# A nanobody against a Bacteroidota tetratricopeptide repeat protein

A surface that mixes apolar and charged side chains poses an awkward problem: a binder gains by covering the former, but pays for stripping water from the latter unless it offers them new partners. The target here, a tetratricopeptide repeat protein from Bacteroidota, presented such a mixture to a nanobody (VHH). All structures and outcomes were computed, and none was measured by experiment.

Target sequence: MSNRLDQLRALLADEPRDTFLRYAIALELKRLERTDEALADLEALVRDEPKHIATYYQLATMLTDAGRTKEAIEACEAGALQCIVVGDRKTRAELLGLKESLEEEQA

Starting nanobody: QVQLVESGGGLVQPGGSLRLSCAASGFSVSDSYMTWVRQAPGKGPEWIAVIDDDKPYSRTDSTKGRFTISRDNAKNTLYLQMTSLKPEDTALYYCAKIDKYTLEIEYRGPGTQVTVSS

Modelled complex:
Amino acid sequence: MSNRLDQLRALLADEPRDTFLRYAIALELKRLERTDEALADLEALVRDEPKHIATYYQLATMLTDAGRTKEAIEACEAGALQCIVVGDRKTRAELLGLKESLEEEQA
Amino acid sequence: QVQLVESGGGLVQPGGSLRLSCAASGFSVSDSYMTWVRQAPGKGPEWIAVIDDDKPYSRTDSTKGRFTISRDNAKNTLYLQMTSLKPEDTALYYCAKIDKYTLEIEYRGPGTQVTVSS
């Protein structure tokens, strides 16, 4: 029960490249407030699975919360580009909305 | 209106097989992250399997492939094929539509009971 992270990692060991499991592990690390580990996992997932759009959204929101606003904007831009590639107009609008909000805070 | 209705549960002997169905309405299963979750008495929920909207299958399976998730897009129905059932598989099984960003359950069905007992 308290070992949800351990359970997810055990499942990943059987399927080490499973995008869903890697993403779920990053979210569990975030829930446990292990933010640096979660960010590292999401950054690796962006490199390994650039078309997994949810990764960019989580990365941008976590970077925002850490005060790393320029990097958050870059994640929104990269994610919005990939949304064109995969045809996800709704997620593109959400990422661009977050980007605009971050840019207004910097102005 | 979104609805998820599971069926196919019941009493089965150890070593047996069951196929659970989840009929969806109000949304398309082909465009969604869908999952099966089980909850045994006195335990927290356990993810059994997931199928995403970008790939045919994404498996989260604590049972080493005894359970297989699938869908039939024409019938808007999600399935869970269970084999080699054990008493520890006894639980309420439900399907759910999950948010692809947060992985939180957006909608779930009432579940179908699976009981594995001699």
């Amino acid at each position: 029960m308290s070992n949800r992270l351990d359970q997810l990692r055990a499942l990943l060991a059987d399927e080490p490249r499973d995008t869903f499991l890697r993403y779920a592990i990053a979210l569990e690390l975030k829930r446990l407030e292990r933010t640096d580990e979660a960010l590292a996992d999401l950054e690796a997932l962006v490199r390994d699975e650039p078309k997994h759009i949810a990764t960019y959204y989580q990365l941008a929101t976590m970077l925002t919360d850490a005060g790393r606003t320029k990097e958050a904007i870059e994640a929104c831009e990269a994610g919005a580009l990939q949304c064109i590639v995969v045809g996800d107009r709704k997620t593109r609008a959400e990422l661009l909305g977050l980007k605009e909000s971050l840019e207004e805070e910097q102005a | 209106q979104v609805q998820l209705v599971e069926s196919g549960g019941g009493l089965v002997q150890p070593g047996g097989s069951l196929r659970l169905s989840c009929a969806a309405s109000g949304f398309s299963v082909s465009d969604s992250y869908m999952t099966w979750v089980r909850q045994a008495p006195g335990k927290g929920p356990e993810w059994i399997a997931v199928i995403d909207d970008d790939k045919p299958y994404s498996r989260t399976d604590s049972t080493k492939g005894r359970f297989t998730i699938s869908r039939d897009n024409a019938k808007n129905t999600l399935y869970l094929q269970m084999t080699s059932l054990k008493p520890e598989d006894t639980a309420l099984y439900y399907c759910a539509k999950i948010d692809k960003y947060t992985l939180e359950i957006e909608y779930r069905g009432p579940g179908t009971q699976v009981t594995v007992s001699s």

Numbering is sequential along each chain and follows no antibody scheme. Each mutant was made from, and compared with, the best design up to that point, called the baseline.

## CDR3 against the target helices

Y101K replaced a CDR3 tyrosine that lay against target Ala54, Tyr57 and Thr91, hydrogen-bonded to that threonine, and made backbone hydrogen bonds to target Tyr23 and Gln58. The complex was predicted to form about as readily as before, and the baseline stayed. The nanobody took a different pose, however, with a backbone hydrogen bond from Lys101 to target Lys99, so the tie did not show that lysine suited the original site.

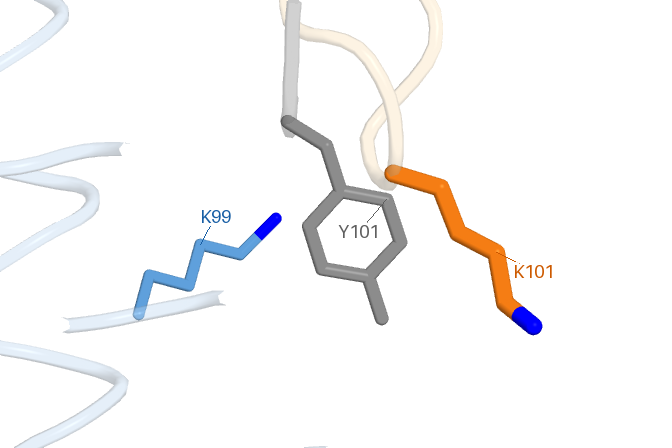
Y101K near target Lys99, with the old binder laid onto the new pose, the old side chain in gray, the new in orange and the target in blue. Only one of the repeated predictions is pictured each time, with dashes for its possible hydrogen bonds; a bond that most other predictions lack is treated as absent in the text.

Y101I put isoleucine in place of the same tyrosine. The predicted affinity rose, and this mutant became the baseline. Ile101 kept the backbone hydrogen bonds and the contacts with target Ala54 and Tyr57 but gave up Thr91, while binder Arg59 eased away from target Glu15. A compact, branched apolar group probably fitted this helical surface better than a long phenol.

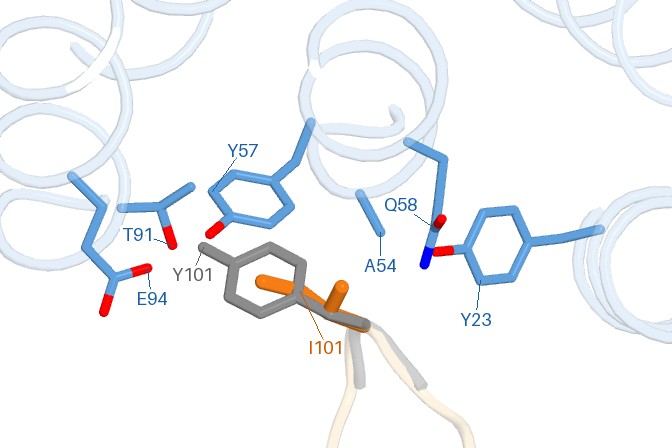
Y101I among target Tyr23, Ala54, Tyr57, Gln58 and Thr91.

## The surface around target Phe20

Y33R and R59Q together altered Tyr33 of CDR1, which rested on target Phe20, and Arg59 of CDR2, which now only grazed target Glu15. Predicted binding was greatly diminished, and the pair was dropped. No reliable pose emerged. A charge beside the phenyl ring may have been costly, but the two mutations could not be separated.

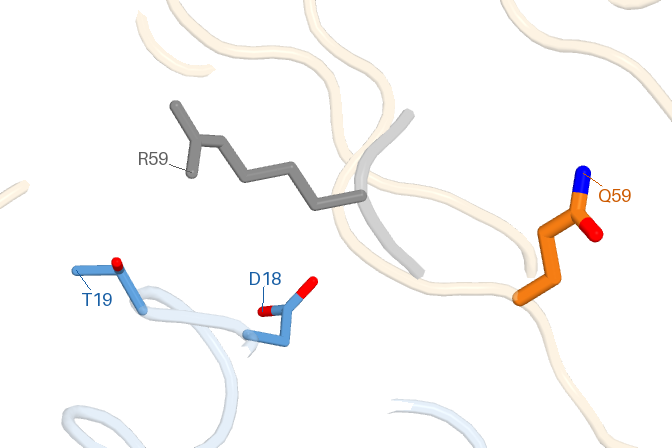
R59Q, laid onto the earlier pose, near target Asp18 and Thr19.

D52I changed a CDR2 aspartate with no steady target contact, while I101V shortened the isoleucine lying against target Ala54 and Tyr57. With both in place, the nanobody was expected to bind far better, and it became the baseline. Ile52 reached target Phe20, and Val101 kept its predecessor's contacts. The pose shifted: binder Lys55 gained salt bridges to target Glu15 and Asp18, binder Tyr57 gained a hydrogen bond to Asp18, and binder Trp47 and Ile98 left Phe20. Exchanging a carboxylate for hydrocarbon beside an aromatic ring was an attractive explanation, although neither mutation was tested alone.

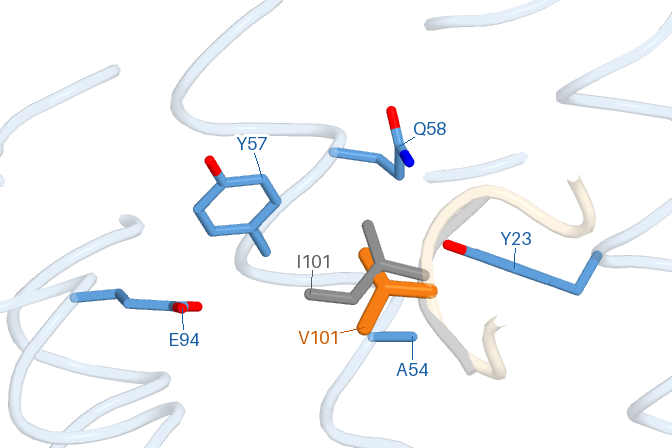
I101V among target Tyr23, Ala54, Tyr57 and Gln58.

L103F enlarged a CDR3 leucine nestled among target Phe20, Tyr23, Ala24 and Leu27. The complex was predicted to form far less readily, so leucine stayed. The mutant could not be placed with confidence; presumably the hollow was too tight for a rigid ring.

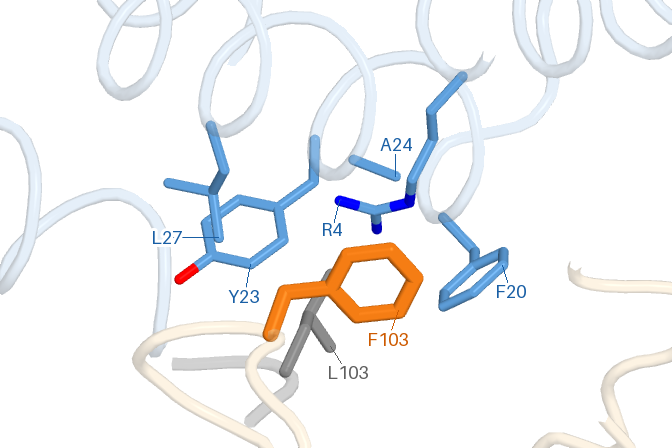
L103F beside target Phe20, Tyr23, Ala24 and Leu27.

I52V trimmed the CDR2 side chain on target Phe20, and S58F replaced a serine that just brushed target Leu11. The computed affinity stayed about where it was, as did the baseline. Val52 still met Phe20, Phe58 hardly engaged Leu11, and binder Asp61 lost its hydrogen bond to target Gln7. The added ring apparently found little to cover.

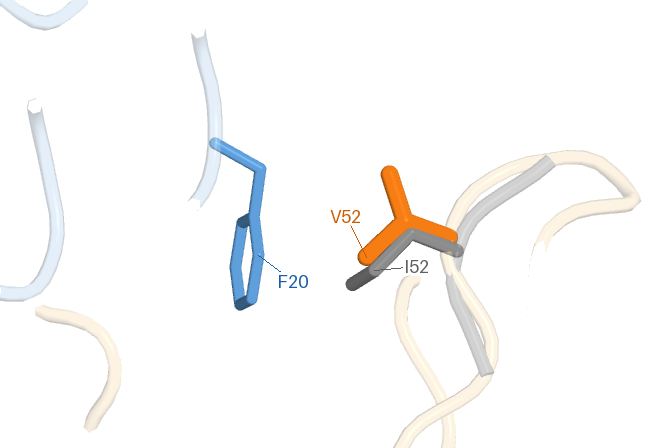
I52V beside target Phe20.

## Binder Tyr57 and Leu103

Y57K removed the binder's Tyr57, a CDR2 residue that hydrogen-bonded to target Asp18 and lay across Asp18, Phe20 and Leu21. Modelled binding was sharply diminished, and the tyrosine was retained. Lys57 formed salt bridges with target Glu15 and Asp18, but binder Lys55 lost those same partners, and position 57 no longer covered Phe20 or Leu21. Despite new contacts elsewhere, including a salt bridge from binder Lys64 to target Asp14, the lysine seemed mostly to take over a neighbour's job at the expense of apolar contact.

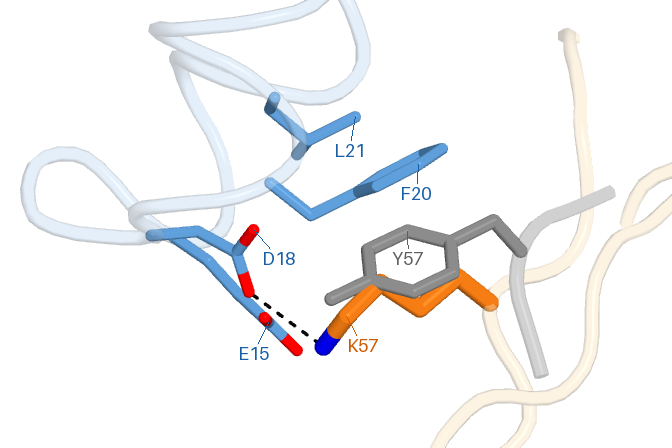
Y57K with target Glu15, Asp18, Phe20 and Leu21.

L103Y put tyrosine where the binder's leucine met target Phe20, Tyr23, Ala24 and Leu27. This nanobody was expected to bind far worse and was set aside. As with phenylalanine, there was no trustworthy pose. Ring bulk was the likely common problem, perhaps compounded by a hydroxyl in apolar surroundings.

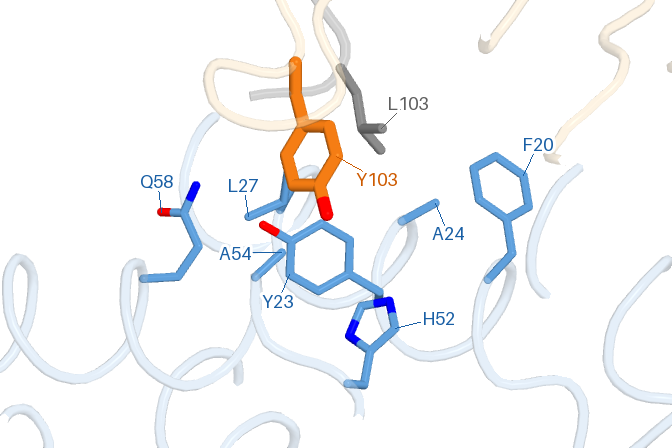
L103Y, laid onto the earlier pose, among target Phe20, Tyr23, Ala24 and Leu27.

Y57F, R59K and V101T were all conservative in shape or charge. Binder Tyr57 had hydrogen-bonded to target Asp18, Arg59 had skimmed target Ser2 and Gln7, and Val101 had rested against target Ala54 and Tyr57. The complex was predicted to form far less readily, and none of the three was kept. The pose was uncertain. Removing a bonding hydroxyl at 57 or adding one to an apolar contact at 101 could each have contributed.

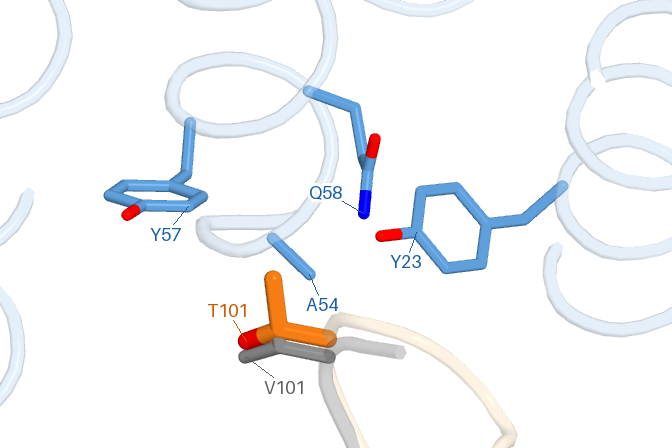
V101T among target Tyr23, Ala54, Tyr57 and Gln58.

Y57R exchanged the binder tyrosine spanning target Asp18, Phe20 and Leu21 for arginine. The predicted affinity fell steeply, and the baseline stood. Arg57 formed a salt bridge with Asp18 and still touched Phe20, but missed Leu21. As with lysine, charge pairing seemed a poor substitute for a ring that both covered apolar surface and presented a hydroxyl.

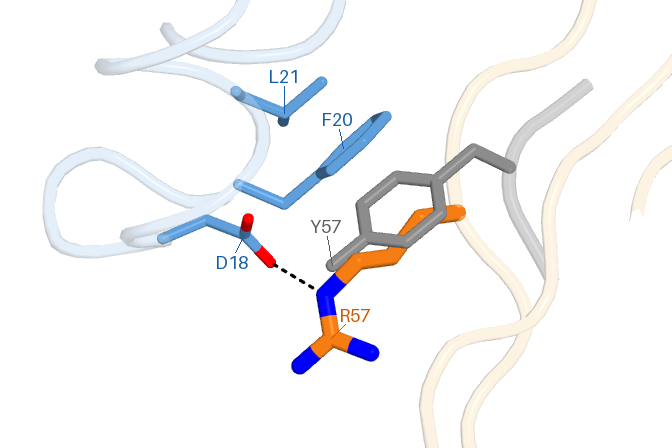
Y57R with target Asp18, Phe20 and Leu21.

K55F, Y57L and L103W replaced the lysine paired with target Glu15 and Asp18, the tyrosine bonded to Asp18, and the leucine seated by target Ala24. Computed binding was greatly diminished, and the mutant was discarded. No dependable pose was available to apportion blame, though the new CDR2 side chains could not pair with carboxylates, and tryptophan was bulkier than either ring already tried at 103.

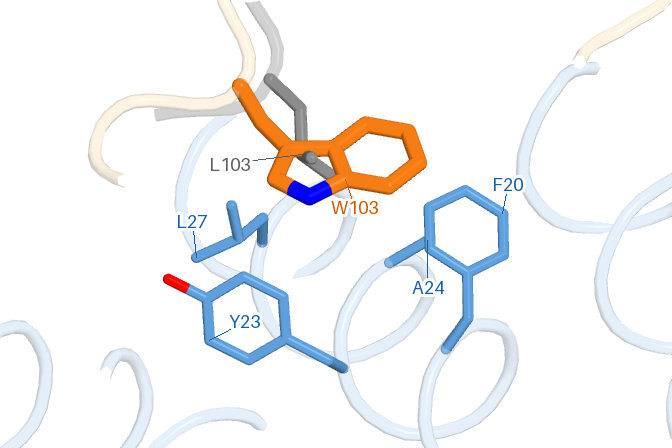
L103W, laid onto the earlier pose, beside target Phe20, Tyr23, Ala24 and Leu27.

## The CDR2 loop and CDR3

I52V, P56S and V101I shortened the residue on target Phe20, replaced a CDR2 proline without steady target contact, and lengthened the residue against target Ala54 and Tyr57. With these in place, the nanobody was expected to bind better, and it became the baseline. Val52 and Ile101 kept the same partners, Ser56 found none, and framework Thr60 gained contact with target Ala10. The contacts did little to explain the gain; a subtle reseating of CDR2 or a fuller fit at 101 was possible.

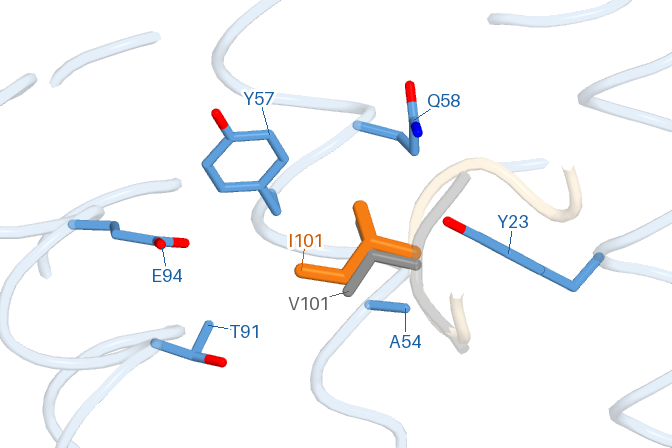
V101I among target Tyr23, Ala54, Tyr57, Gln58 and Thr91.

K55T, S56I and I101K changed the lysine bridging target Glu15 and Asp18, its unengaged neighbour, and the isoleucine on target Ala54 and Tyr57. The complex was predicted to form far less readily, so the baseline held. In a different pose, Thr55 and Ile56 had no steady partners, and Lys101 merely grazed target Leu96. Losing salt bridges and an apolar contact together probably undermined the previous arrangement.

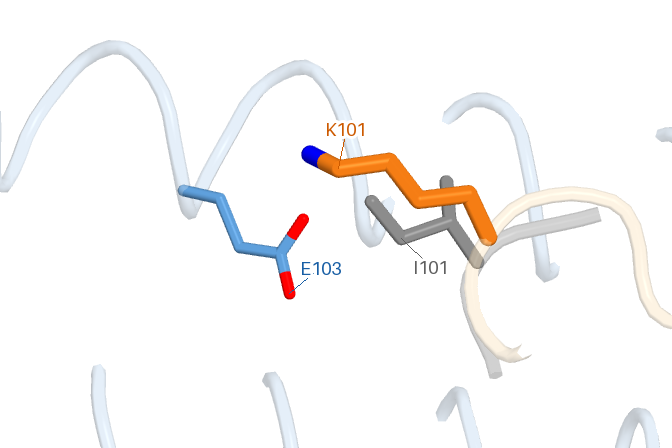
I101K near target Glu103, with the old binder laid onto the new pose.

D54G in CDR2, with I98L and E106D in CDR3, altered residues that had no persistent contact with the target. The modelled affinity remained about the same, and the mutations were not carried forward. The replacements made no steady contacts either, which probably explained the tolerance.

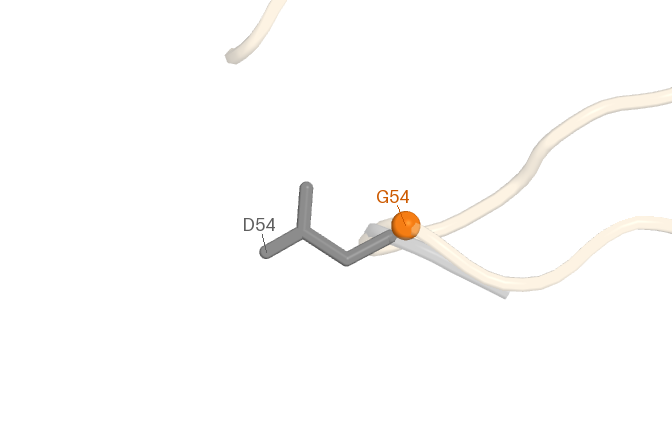
D54G, with no target residue close enough to be drawn.

K55N and Y57E replaced two binder side chains that engaged target Asp18, the lysine also reaching Glu15 and the tyrosine Phe20 and Leu21. Predicted binding was severely diminished, and both were dropped. No pose could be assigned with confidence, but removing a positive charge and adding a negative one beside an acidic loop plausibly caused repulsion.

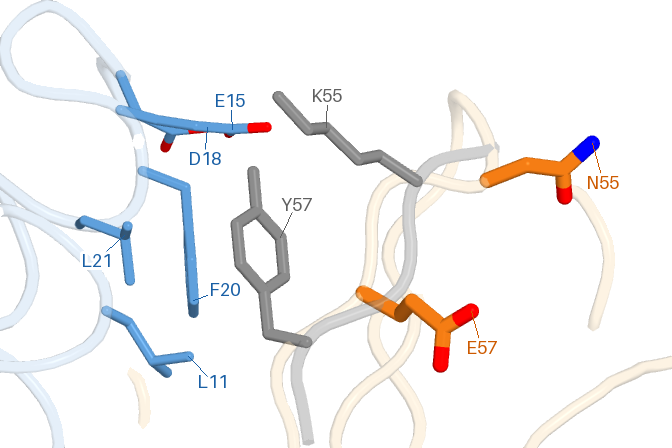
Y57E and K55N, laid onto the earlier pose, near target Glu15, Asp18, Phe20 and Leu21.

## Where CDR1 and CDR2 met target Phe20

Y33V and V50N changed two binder residues touching target Phe20, while K55R changed the partner of target Glu15 and Asp18. The resulting nanobody was expected to bind far worse and was not kept. Arg55 preserved the salt bridges, but Val33 scarcely reached Phe20, and Asn50 set a polar amide against it. Poorer enclosure of that ring was the likeliest cause, though no mutation was isolated.

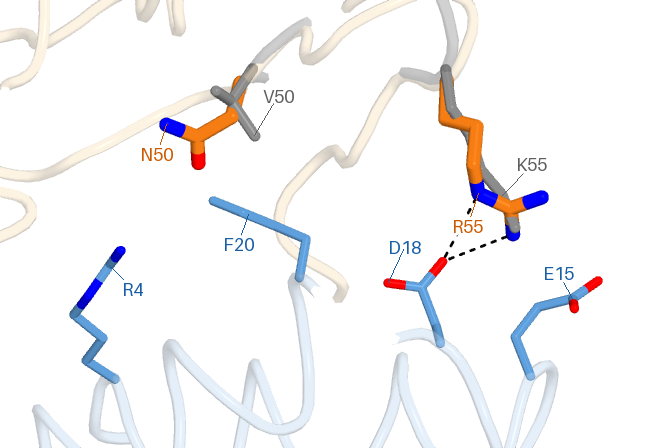
K55R and V50N with target Arg4, Glu15, Asp18 and Phe20.

V52W put an indole in place of the small valine on target Phe20. The complex was predicted to form far less readily, and valine stayed. Trp52 still touched Phe20, but binder Tyr57 lost its hold on target Asp18 and met Leu11, while binder Lys55 lost target Glu15. The extra bulk seemed to pry its neighbours off the acidic loop.

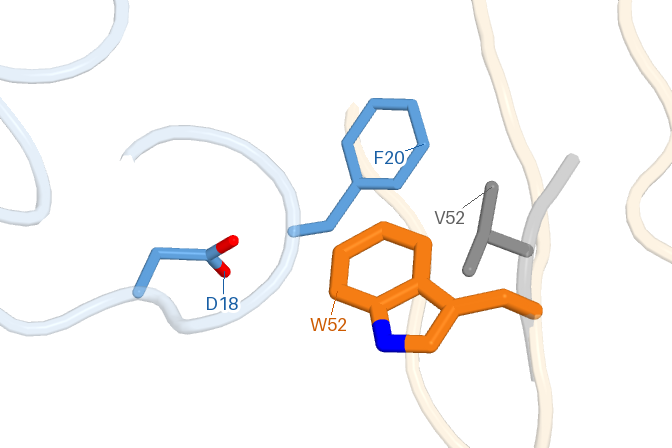
V52W beside target Asp18 and Phe20.

Y33R and S58G replaced the tyrosine on target Phe20 and the serine at the edge of target Leu11. The computed affinity fell a long way, leaving the baseline unchanged. Arg33 paired with target Glu77, Gly58 lay loosely by target Gln82 and Val85, and binder Asp61 lost its hydrogen bond to target Gln7. These new partners suggested that arginine was poorly accommodated at Phe20, although the glycine may also have mattered.

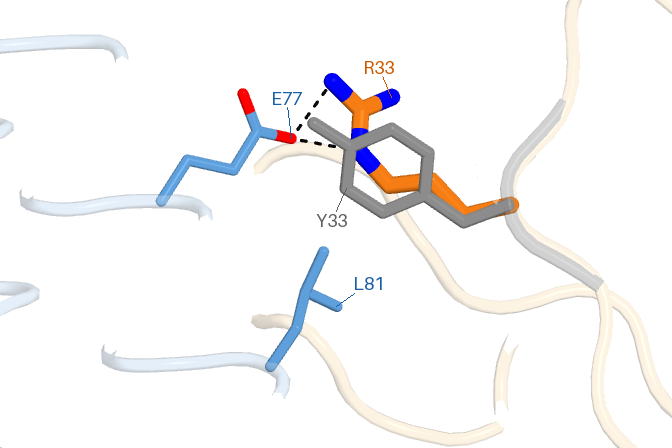
Y33R near target Glu77 and Leu81, with the old binder laid onto the new pose.

V52M, R59T and I101L altered the binder's contacts with target Phe20, with Gln7, and with Ala54 and Tyr57, respectively. Modelled binding was greatly diminished, and the mutant was set aside. The nanobody sat differently, with Met52 against target Glu77, Thr59 against target Leu81 and Val85, and Leu101 just reaching target Leu96. Side-chain shape may have mattered as much as hydrophobicity, but the contribution of R59T was unknown.

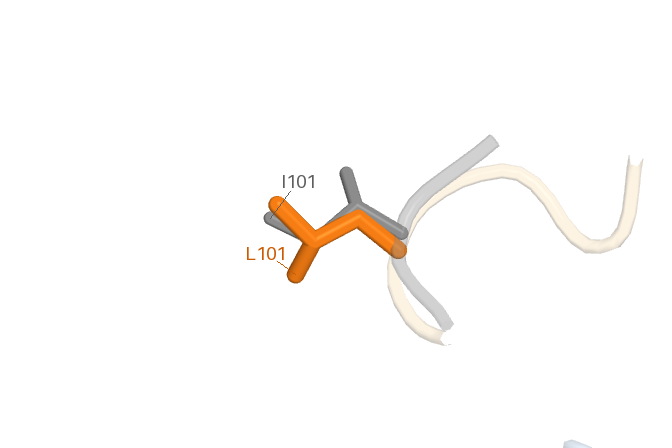
I101L, with the old binder laid onto the new pose and no target residue close enough to be drawn.

## The whole interface

The best design overall was the baseline set by I52V, P56S and V101I. It differed from the start by D52V, P56S and Y101I, was predicted to bind far better, and had a confidently modelled interface.

Final nanobody: QVQLVESGGGLVQPGGSLRLSCAASGFSVSDSYMTWVRQAPGKGPEWIAVIVDDKSYSRTDSTKGRFTISRDNAKNTLYLQMTSLKPEDTALYYCAKIDKITLEIEYRGPGTQVTVSS

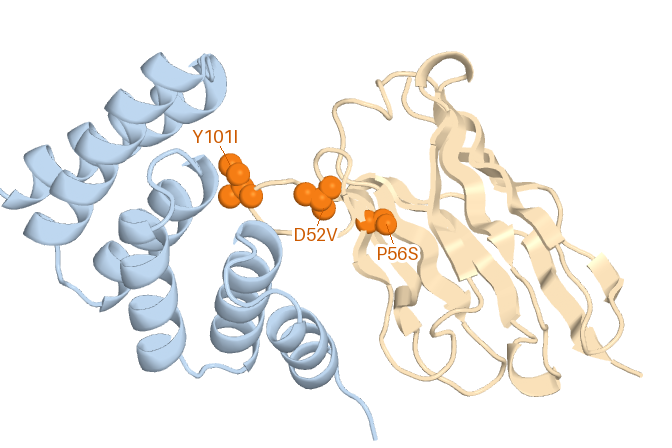
The final complex, with the target in pale blue, the binder in pale orange and the side chains that differ from the start as orange spheres.

The predictions favored a binder that surrounded target Phe20 with Tyr33, Val50, Tyr57, Leu103 and a valine or isoleucine at 52. At binder position 101 they favored isoleucine or valine against target Ala54 and Tyr57, with backbone hydrogen bonds to target Tyr23 and Gln58. The acidic loop carrying target Glu15 and Asp18 was best served by a positive charge at binder position 55 and tyrosine at 57. Binder Trp47, Arg59, Thr60 and Asp61 completed the interface around target Gln7.

The clearest things to avoid, judged from single mutations, were aromatic rings at binder position 103, tryptophan at 52, and lysine or arginine at 57. Combined mutants argued less directly against replacing Tyr33, making position 50 polar or removing the charge at 55. Overall, the predictions favored compact apolar side chains fitted to the helical surface, with complementary polar groups at its acidic rim.